Researcher: What surface does this 63-residue minibinder cover on its target, a helix-turn-helix domain protein from Bacteroidales?

The target sequence is MENKSLGMIIREERKKKSLTQAQLGRLIGLKESRVSKIEHGAPITPEVASFILGKMGSALQINVVDKSGFNSEESDFVVSVINNFADEKKVPLTQAYSYIVTFKGMDFLRQYQDIEKTLSNQEIVNDVSRVCANNGGRL

The starting binder is SKTPEEIVQDYFGKVETAYAMLTALENSPDRNSPLTARNKRILRHLIREYTANYKEAVRRAAQ

Structure prediction before any mutation:
């Protein structure tokens, strides 16, 4: 049974419209290399996929497709840390998420999850804060 | 300061990351636990906010 990802749908429509990846990239504000990654299965939301297809004059019809890149334990851990970080630092969730992602806190949590899960919430938030600061972050 | 193109790419990346985590939680055996339910709500909030930011950033970069 054939499964089409959102990326494959975008690639097929791009080719149908005789656009290069670079031309599509200019329409959607992304580099050609990012368009290539999307077309090869990088995760995108149905809303973003619909937006991209809309820039080509097309509409999306959606089938549910399995994803990877994160497992569920990792996702629960990371999101819980973001929530606790936002609470402790007294910032909105959006700001905490942006800060942690931008300044390598997400990479740290994913790499050291097994160790960090043994620590208190305060210790984890302190570790993430230190990692982000060491990577140029200023909250 | 970031270029308009960099801003678009930054917002898009944040949507991608949040969606990957949401997808993982939706497929979890524990998907209905209170902790996972809260985390899914957080991710949906983040996805909504950063999708809106991405669309607006694309609009501004096209000007």
């Amino acid at each position: 049974m054939e499964n089409k990802s959102l990326g494959m749908i975008i690639r097929e429509e791009r080719k149908k419209k005789s656009l290069t990846q670079a031309q599509l990239g200019r329409l959607i504000g992304l580099k050609e290399s990012r368009v290539s990654k999307i077309e090869h299965g990088a995760p995108i939301t149905p809303e973003v996929a619909s937006f991209i297809l809309g820039k080509m004059g097309s509409a999306l019809q959606i089938n549910v497709v399995d994803k990877s890149g994160f497992n569920s334990e990792e996702s629960d851990f990371v999101v819980s840390v973001i929530n606790n970080f936002a609470d402790e630092k007294k910032v909105p969730l959006t700001q905490a998420y942006s800060y942690i992602v931008t300044f390598k806190g997400m990479d740290f949590l994913r790499q050291y999850q097994d160790i960090e899960k043994t620590l208190s919430n305060q210790e984890i938030v302190n570790d993430v804060s230190r990692v982000c600061a060491n990577n140029g972050g200023r909250l | 300061s970031k270029t308009p193109e960099e801003i678009v790419q930054d917002y898009f990346g944040k949507v991608e990351t949040a969606y990957a985590m949401l997808t993982a939680l939706e497929n979890s055996p524990d998907r209905n636990s209170p902790l996972t339910a809260r985390n899914k709500r957080i991710l949906r909030h983040l996805i909504r906010e950063y999708t809106a930011n991405y669309k607006e950033a694309v609009r501004r970069a096209a000007q």

Modeller: Its two helices initially lie across target patches spanning Ile28 to Phe51 and Phe70 to Ser98, both mixing hydrophobic and polar side chains. All structures and binding changes here are computed, not measured.

Researcher: In the first round, does Y11V/T36S bring stronger binding than the start?

Modeller: No, predicted binding is about the same, so the start stays. Binder position 11 has no stable contact either way, and serine at 36 only grazes target Asp76, as threonine does. The binder shifts, trading contacts around target Leu30 for others at Ser72, Asp76 and Leu93.

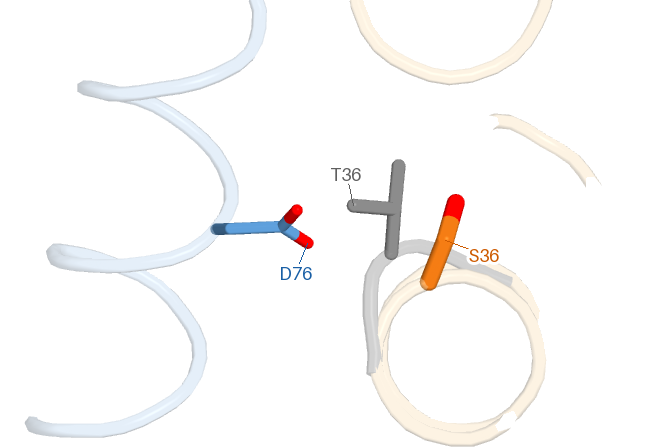
T36S beside target Asp76, with the old side chain gray, the new one orange and target residues blue. Each close-up shows one of several predicted models, with close polar atoms joined by dashes; the text goes by what most predictions agree on, which may be fewer bonds.

Researcher: Rate A24I/E49D as positive, negative or null for affinity.

Modeller: Null, by prediction, and neither edit is kept. The pose moves, and binder positions 24 and 49 let go of target Phe70 and Thr94 respectively, suggesting that neither contact is essential in this design.

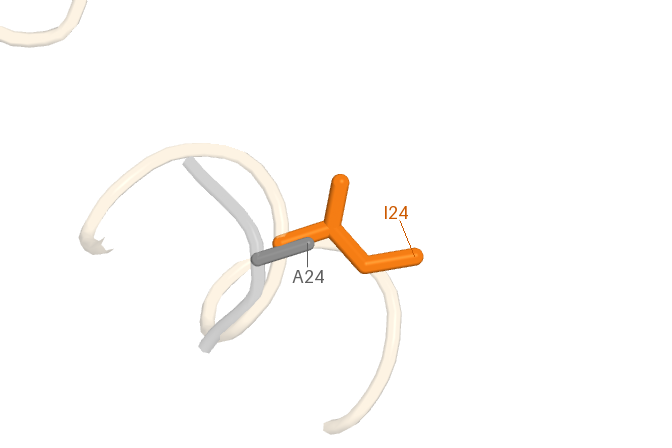
A24I, with the old binder laid onto the new pose and no target residue near enough to draw.

Researcher: Consider K14M. Does it raise, lower or preserve binding?

Modeller: It raises predicted binding greatly, giving the best design so far. Binder Met14 retains lysine's backbone hydrogen bond to target Tyr97 and its packing against Tyr97 and Ser98, and also reaches Val101. An uncharged, flexible chain probably suits this largely hydrophobic patch better than lysine, whose charge is costly to shield from water.

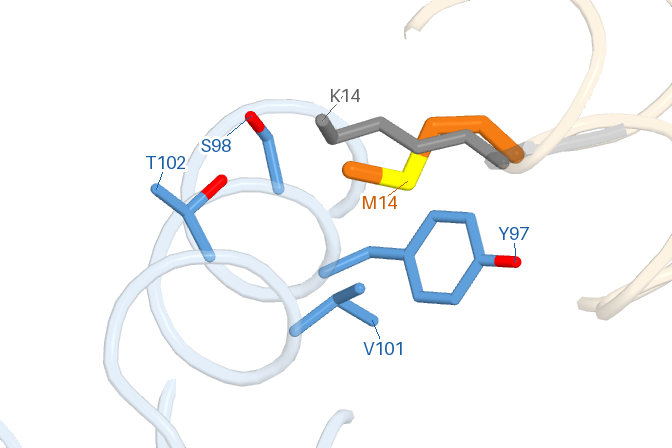
K14M with target Tyr97, Ser98, Val101 and Thr102.

Researcher: With T23N/L46V added, would the binder hold on more firmly?

Modeller: No, about as firmly in the model, so both are set aside. Binder Asn23 gains a hydrogen bond to the backbone of target Val65, while the shorter side chain at 46 keeps target Tyr97 but loses Leu93 and Thr94. Gains and losses may cancel.

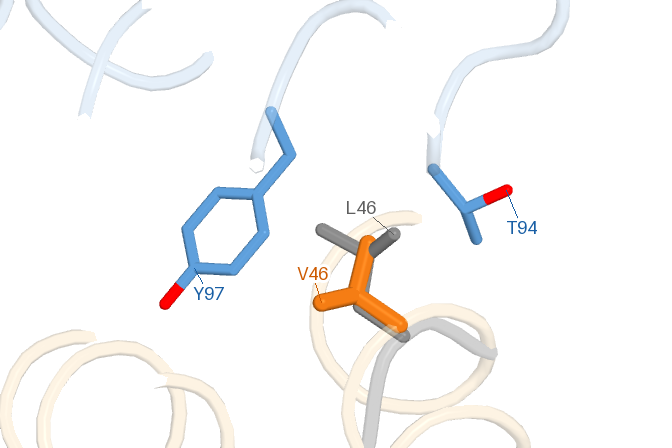
L46V with target Thr94 and Tyr97, the old binder overlaid on the new pose.

Researcher: Does binding get worse or better with M21S/R38L?

Modeller: Far worse, the prediction says, and the pair is dropped. Binder Met21 nestles against target Phe70, Ser75, Val78 and Val79, and binder Arg38 hydrogen-bonds to target Ser80. Neither replacement holds a contact, the pose changes, and binder Met14 comes away from target Tyr97 and Ser98. Either edit could be responsible, or both.

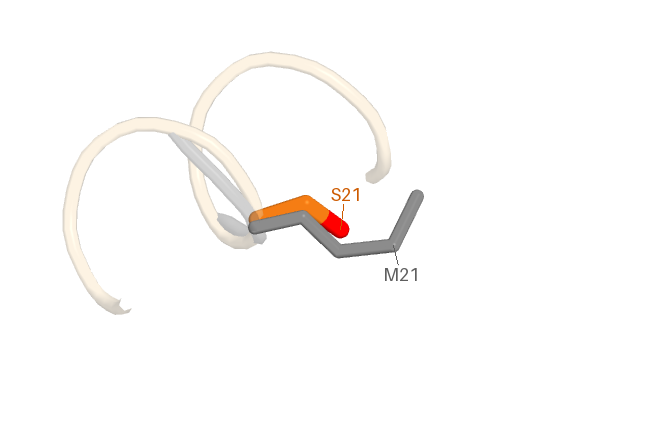
M21S, with the old binder overlaid on the new pose and no target residue close enough to show.

Researcher: Does M21W alone bind more strongly than the best design so far?

Modeller: No, predicted binding weakens, so methionine stays. Tryptophan touches the same target residues plus Ile82, Tyr97 and Met106, while binder Ala24 loses target Asn71. The rigid ring may fit awkwardly despite touching more surface.

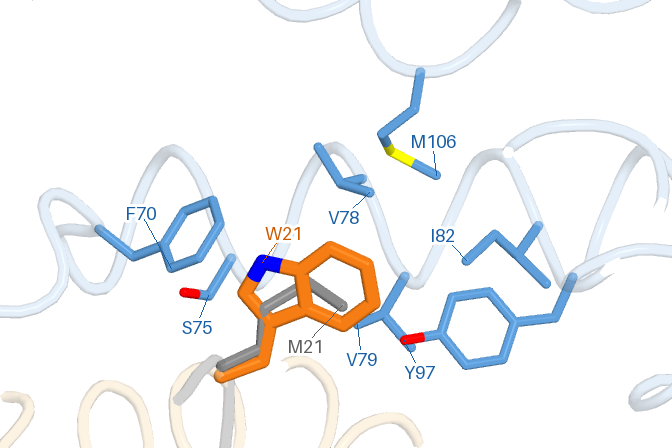
M21W among target Phe70, Ser75, Val78, Val79, Ile82, Tyr97 and Met106.

Researcher: How does A18L/Y19K rate for affinity: positive, negative or null?

Modeller: Strongly positive in the prediction, and both edits carry forward. Binder Leu18 rests on target Tyr97 without alanine's backbone hydrogen bond, while position 19 has no lasting contact before or after. The binder repositions, its Ala20 leaving target Phe70. Leucine may cover the tyrosine ring better, but the contacts don't settle which edit helps.

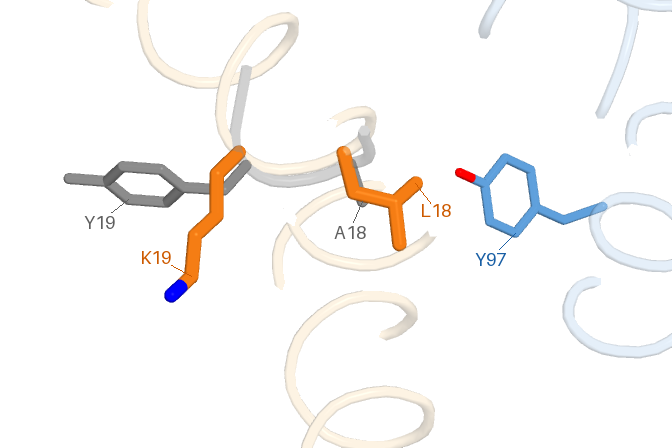
A18L and Y19K with target Tyr97.

Researcher: Take P4A/Y50T. Is binding raised, lowered or preserved?

Modeller: Raised, as modelled, making this the best design so far. Binder position 4 stays off the target. Threonine at 50 gives up tyrosine's hydrogen bond to the backbone of target Thr94 and only brushes Thr94 and Tyr97. However, binder His45 now meets target Leu93, and binder Glu49 hydrogen-bonds to target Thr94. Removing the ring might let the second helix settle differently, though P4A could also contribute.

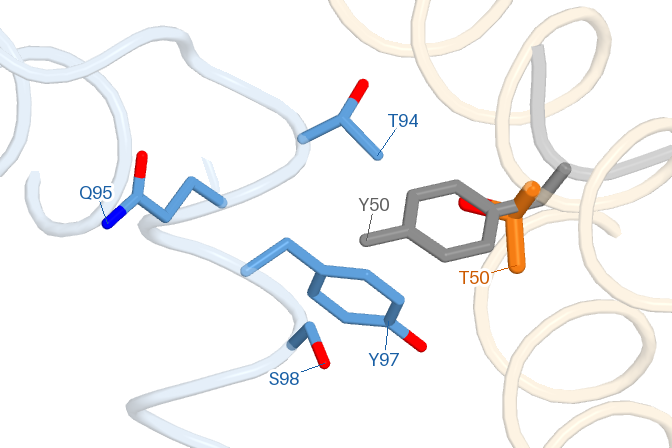
Y50T with target Thr94, Gln95, Tyr97 and Ser98.

Researcher: Would M21F/S28M give a firmer hold?

Modeller: No, the expected hold is less firm, and neither is retained. Binder Phe21 adds target Ser68 and Val79 to methionine's contacts, and Met28, in the binder's loop, leans on target Ser72 and Asp76. But binder Thr17, Ala24 and Leu25 lose target Phe70, Asn71 and Ser72 respectively. As with tryptophan, a ring at 21 may displace its neighbours, although this round doesn't isolate it.

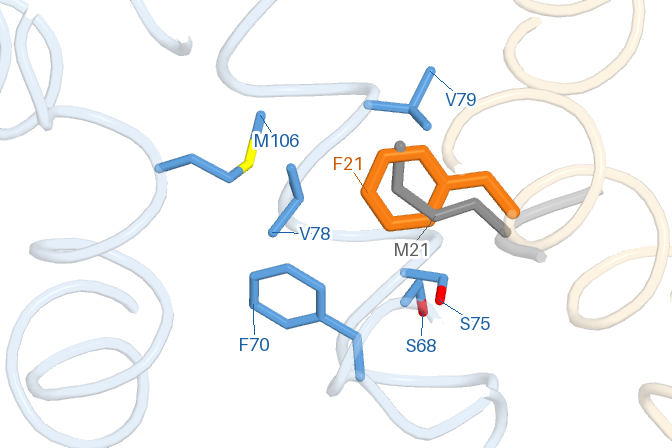
M21F with target Ser68, Phe70, Ser75, Val78, Val79 and Met106.

Researcher: Can you tell me whether L25F/E49K makes binding worse or better?

Modeller: Much worse, by prediction, so it is discarded. Binder Phe25 keeps leucine's contacts with target Ser72, Ser75 and Asp76 and adds Val79. Binder Lys49 still touches target Thr94 but lacks glutamate's hydrogen bond. Crowding or the charge reversal could matter, but these modest contact changes don't explain so large a drop.

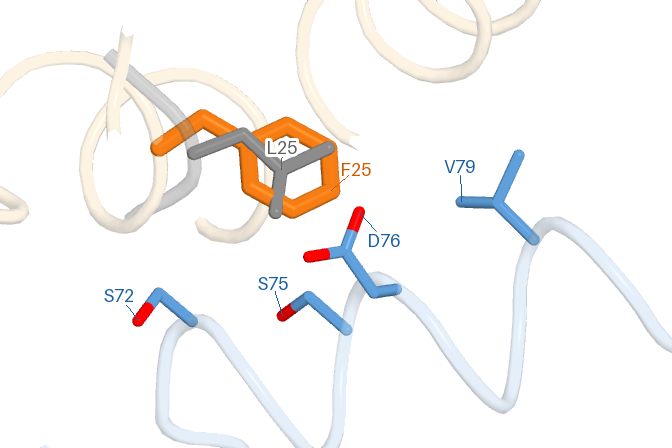
L25F with target Ser72, Ser75, Asp76 and Val79.

Researcher: Does A20R bring about stronger binding?

Modeller: No, computed binding roughly matches the best design so far, which stands. Binder Arg20 exchanges alanine's contact with target Phe70 for packing against Lys67 and a hydrogen bond to the Asp66 backbone. Binder Gln9 and Phe12 also reach target Asn63, with no evident net benefit.

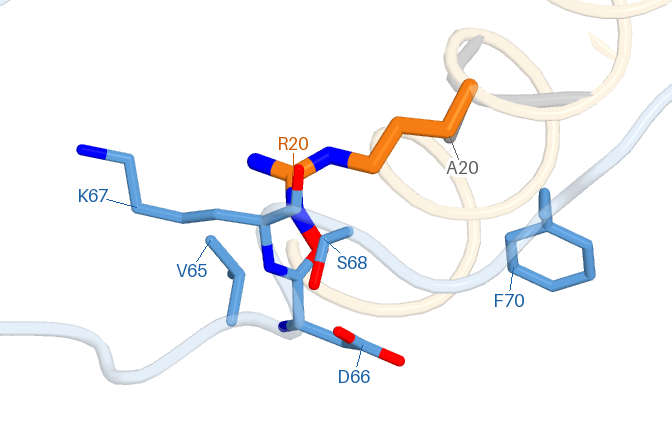
A20R with target Val65, Asp66, Lys67, Ser68 and Phe70, the old binder overlaid on the new pose.

Researcher: Rate G13Q/A20E for affinity: positive, negative or null?

Modeller: Null, the model suggests, and the pair is left behind. Binder Gln13 reaches target Val65, where glycine has no stable contact. Binder Glu20 leaves target Phe70 to lie against Lys67 and Ser68, hydrogen-bonding to the Ser68 and Gly69 backbones. Such bonds may merely replace those made with water.

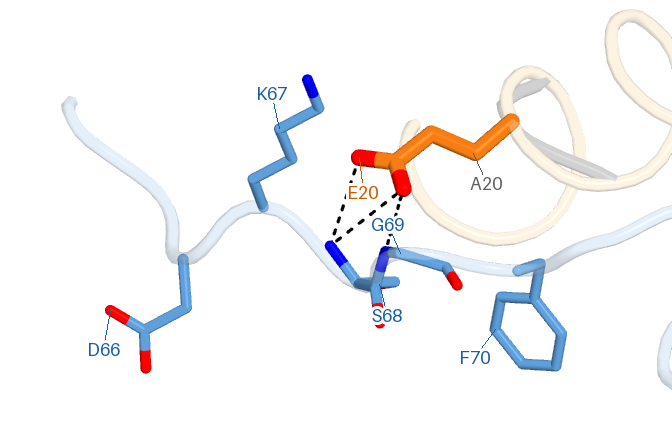
A20E with target Asp66 through Phe70, the old binder overlaid on the new pose.

Researcher: Consider A20E/H45F. Does that raise, lower or preserve binding?

Modeller: It preserves predicted binding and isn't adopted. The pose shifts, and this time binder Glu20 only skims target Gly69 and Phe70. Binder Phe45 sits against target Leu93 as histidine does, while binder Glu49 loses its hydrogen bond to target Thr94.

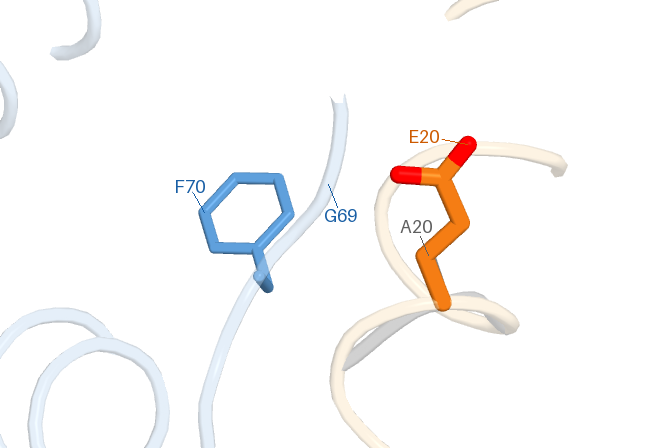
A20E with target Gly69 and Phe70, the old binder overlaid on the new pose.

Researcher: With R38H/N53S, would the binder grip more firmly?

Modeller: No, less firmly in the prediction, so both are dropped. Binder His38 loses arginine's hydrogen bond to target Ser80 and just grazes Asn83. Binder position 53 loses a faint contact with target Thr94, and binder Leu46 parts from target Tyr97. Histidine may be too short to replace arginine, though N53S could share the cost.

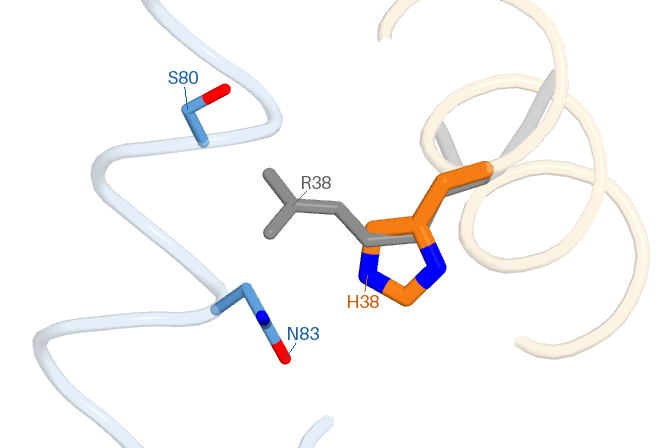
R38H with target Ser80 and Asn83.

Researcher: Is binding worse or better with H45Q?

Modeller: Most likely neither, according to the model, and histidine remains. Binder Gln45 scarcely reaches target Leu93, binder Leu46 loses target Tyr97, and binder Glu49 no longer hydrogen-bonds to target Thr94. These interactions seem able to loosen at little cost.

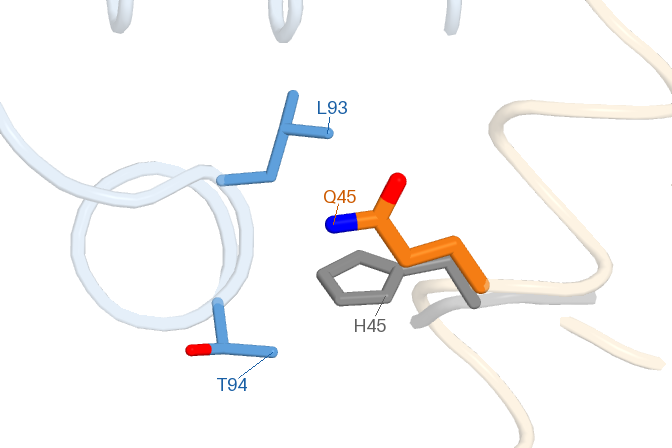
H45Q with target Leu93 and Thr94.

Researcher: Does T36Y/N53T strengthen binding over the best design so far?

Modeller: No, modelled binding weakens, and neither edit is kept. Binder Tyr36 loses the hydrogen bond that threonine now makes to target Asp76, and position 53 loses its light touch on target Thr94. Binder Leu25 also lifts off target Ser72, Ser75 and Asp76. The bulky tyrosine plausibly disturbs this area, but its effect isn't separated from N53T.

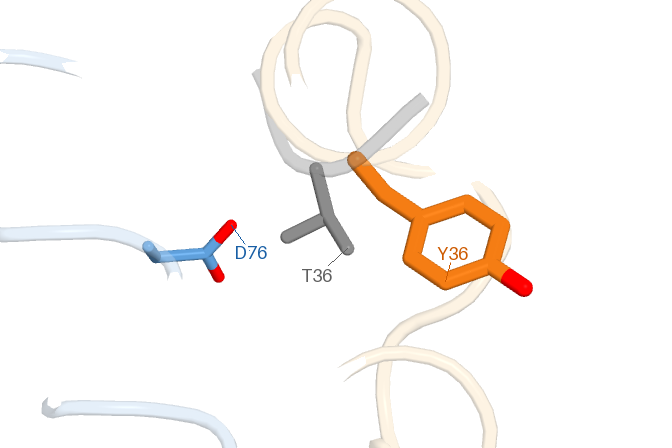
T36Y with target Asp76, the old binder overlaid on the new pose.

Researcher: Is T17V/L46I positive, negative or null for affinity?

Modeller: Null is the prediction, so the design is unchanged. Binder position 17 moves from target Phe70 to Ser68, and binder Ile46 keeps target Leu93 and Tyr97 but loses Thr94. A salt bridge forms between binder Glu16 and target Lys67 without an overall gain.

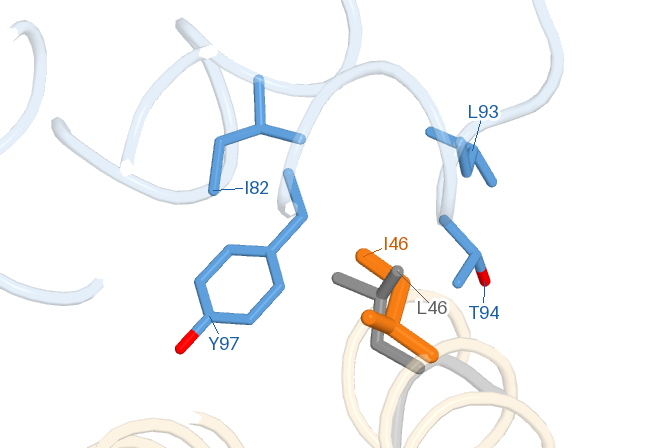
L46I with target Ile82, Leu93, Thr94 and Tyr97.

Researcher: Consider M21G/R38T. Is binding raised, lowered or preserved?

Modeller: Lowered sharply in the model, and the pair is rejected. With no side chain, binder Gly21 loses target Phe70 and Val78 and hardly meets Ser75. Glycine also tends to destabilize helices. Binder Thr38 lacks arginine's bond to target Ser80, so hydrophobic and polar contacts again disappear together.

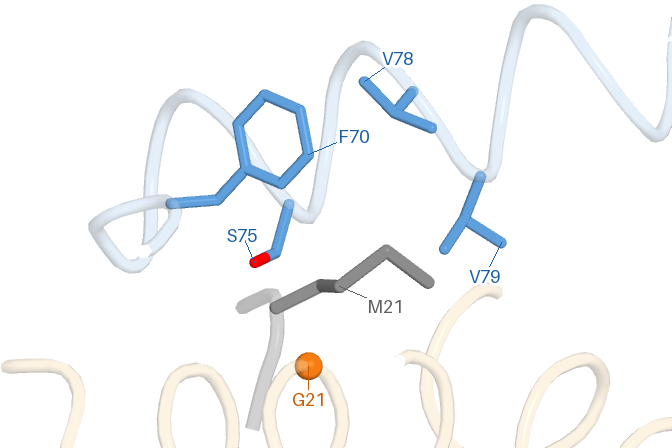
M21G with target Phe70, Ser75, Val78 and Val79.

Researcher: Which design ranks best overall?

Modeller: The one carrying P4A/K14M/A18L/Y19K/Y50T. It is predicted to bind far better than the start, with a confidently modelled interface.

Its sequence is SKTAEEIVQDYFGMVETLKAMLTALENSPDRNSPLTARNKRILRHLIRETTANYKEAVRRAAQ

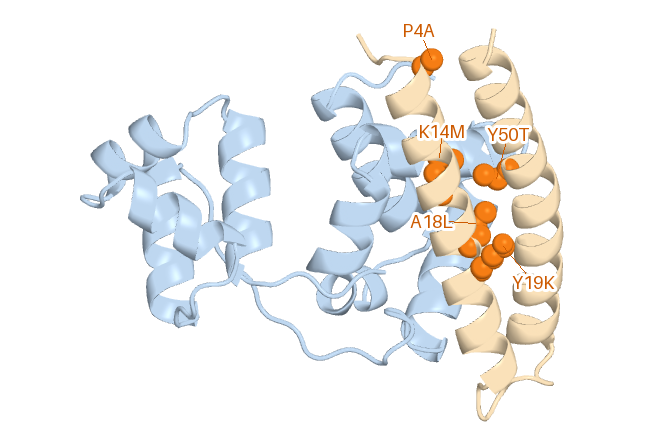
The whole final complex, with the target pale blue, the binder pale orange and side chains that differ from the start as orange spheres.

Researcher: What does this target want from a binder?

Modeller: On the binder's first helix, the predictions favor nonaromatic hydrophobic side chains: Met14 against target Tyr97 and Val101, Leu18 against target Tyr97, Met21 against target Phe70 and Val78, and Leu25 over target Ser72, Ser75 and Asp76. The methionines have the clearest support, because single edits isolate them.

On the second helix, they favor hydrogen bonds from binder Thr36, Arg38 and Asn39 to the target's polar Asp76 and Ser80 patch. Alongside, aliphatic binder Ile42, Leu43 and Leu46 cover target Val79, Leu93 and Tyr97. Binder positions 39, 42 and 43 are never edited, so their case rests on contacts alone. The top design also has the smaller threonine at 50, though it arrives with P4A.

The predictions argue against rings or very small residues at binder position 21. From paired edits, they also caution against replacing Arg38, putting a bulky ring at 36, or combining Phe25 with Lys49. Binder positions 20 and 45 tolerate variety, and extra contacts with the target from Asn63 to Gly69 bring no predicted advantage.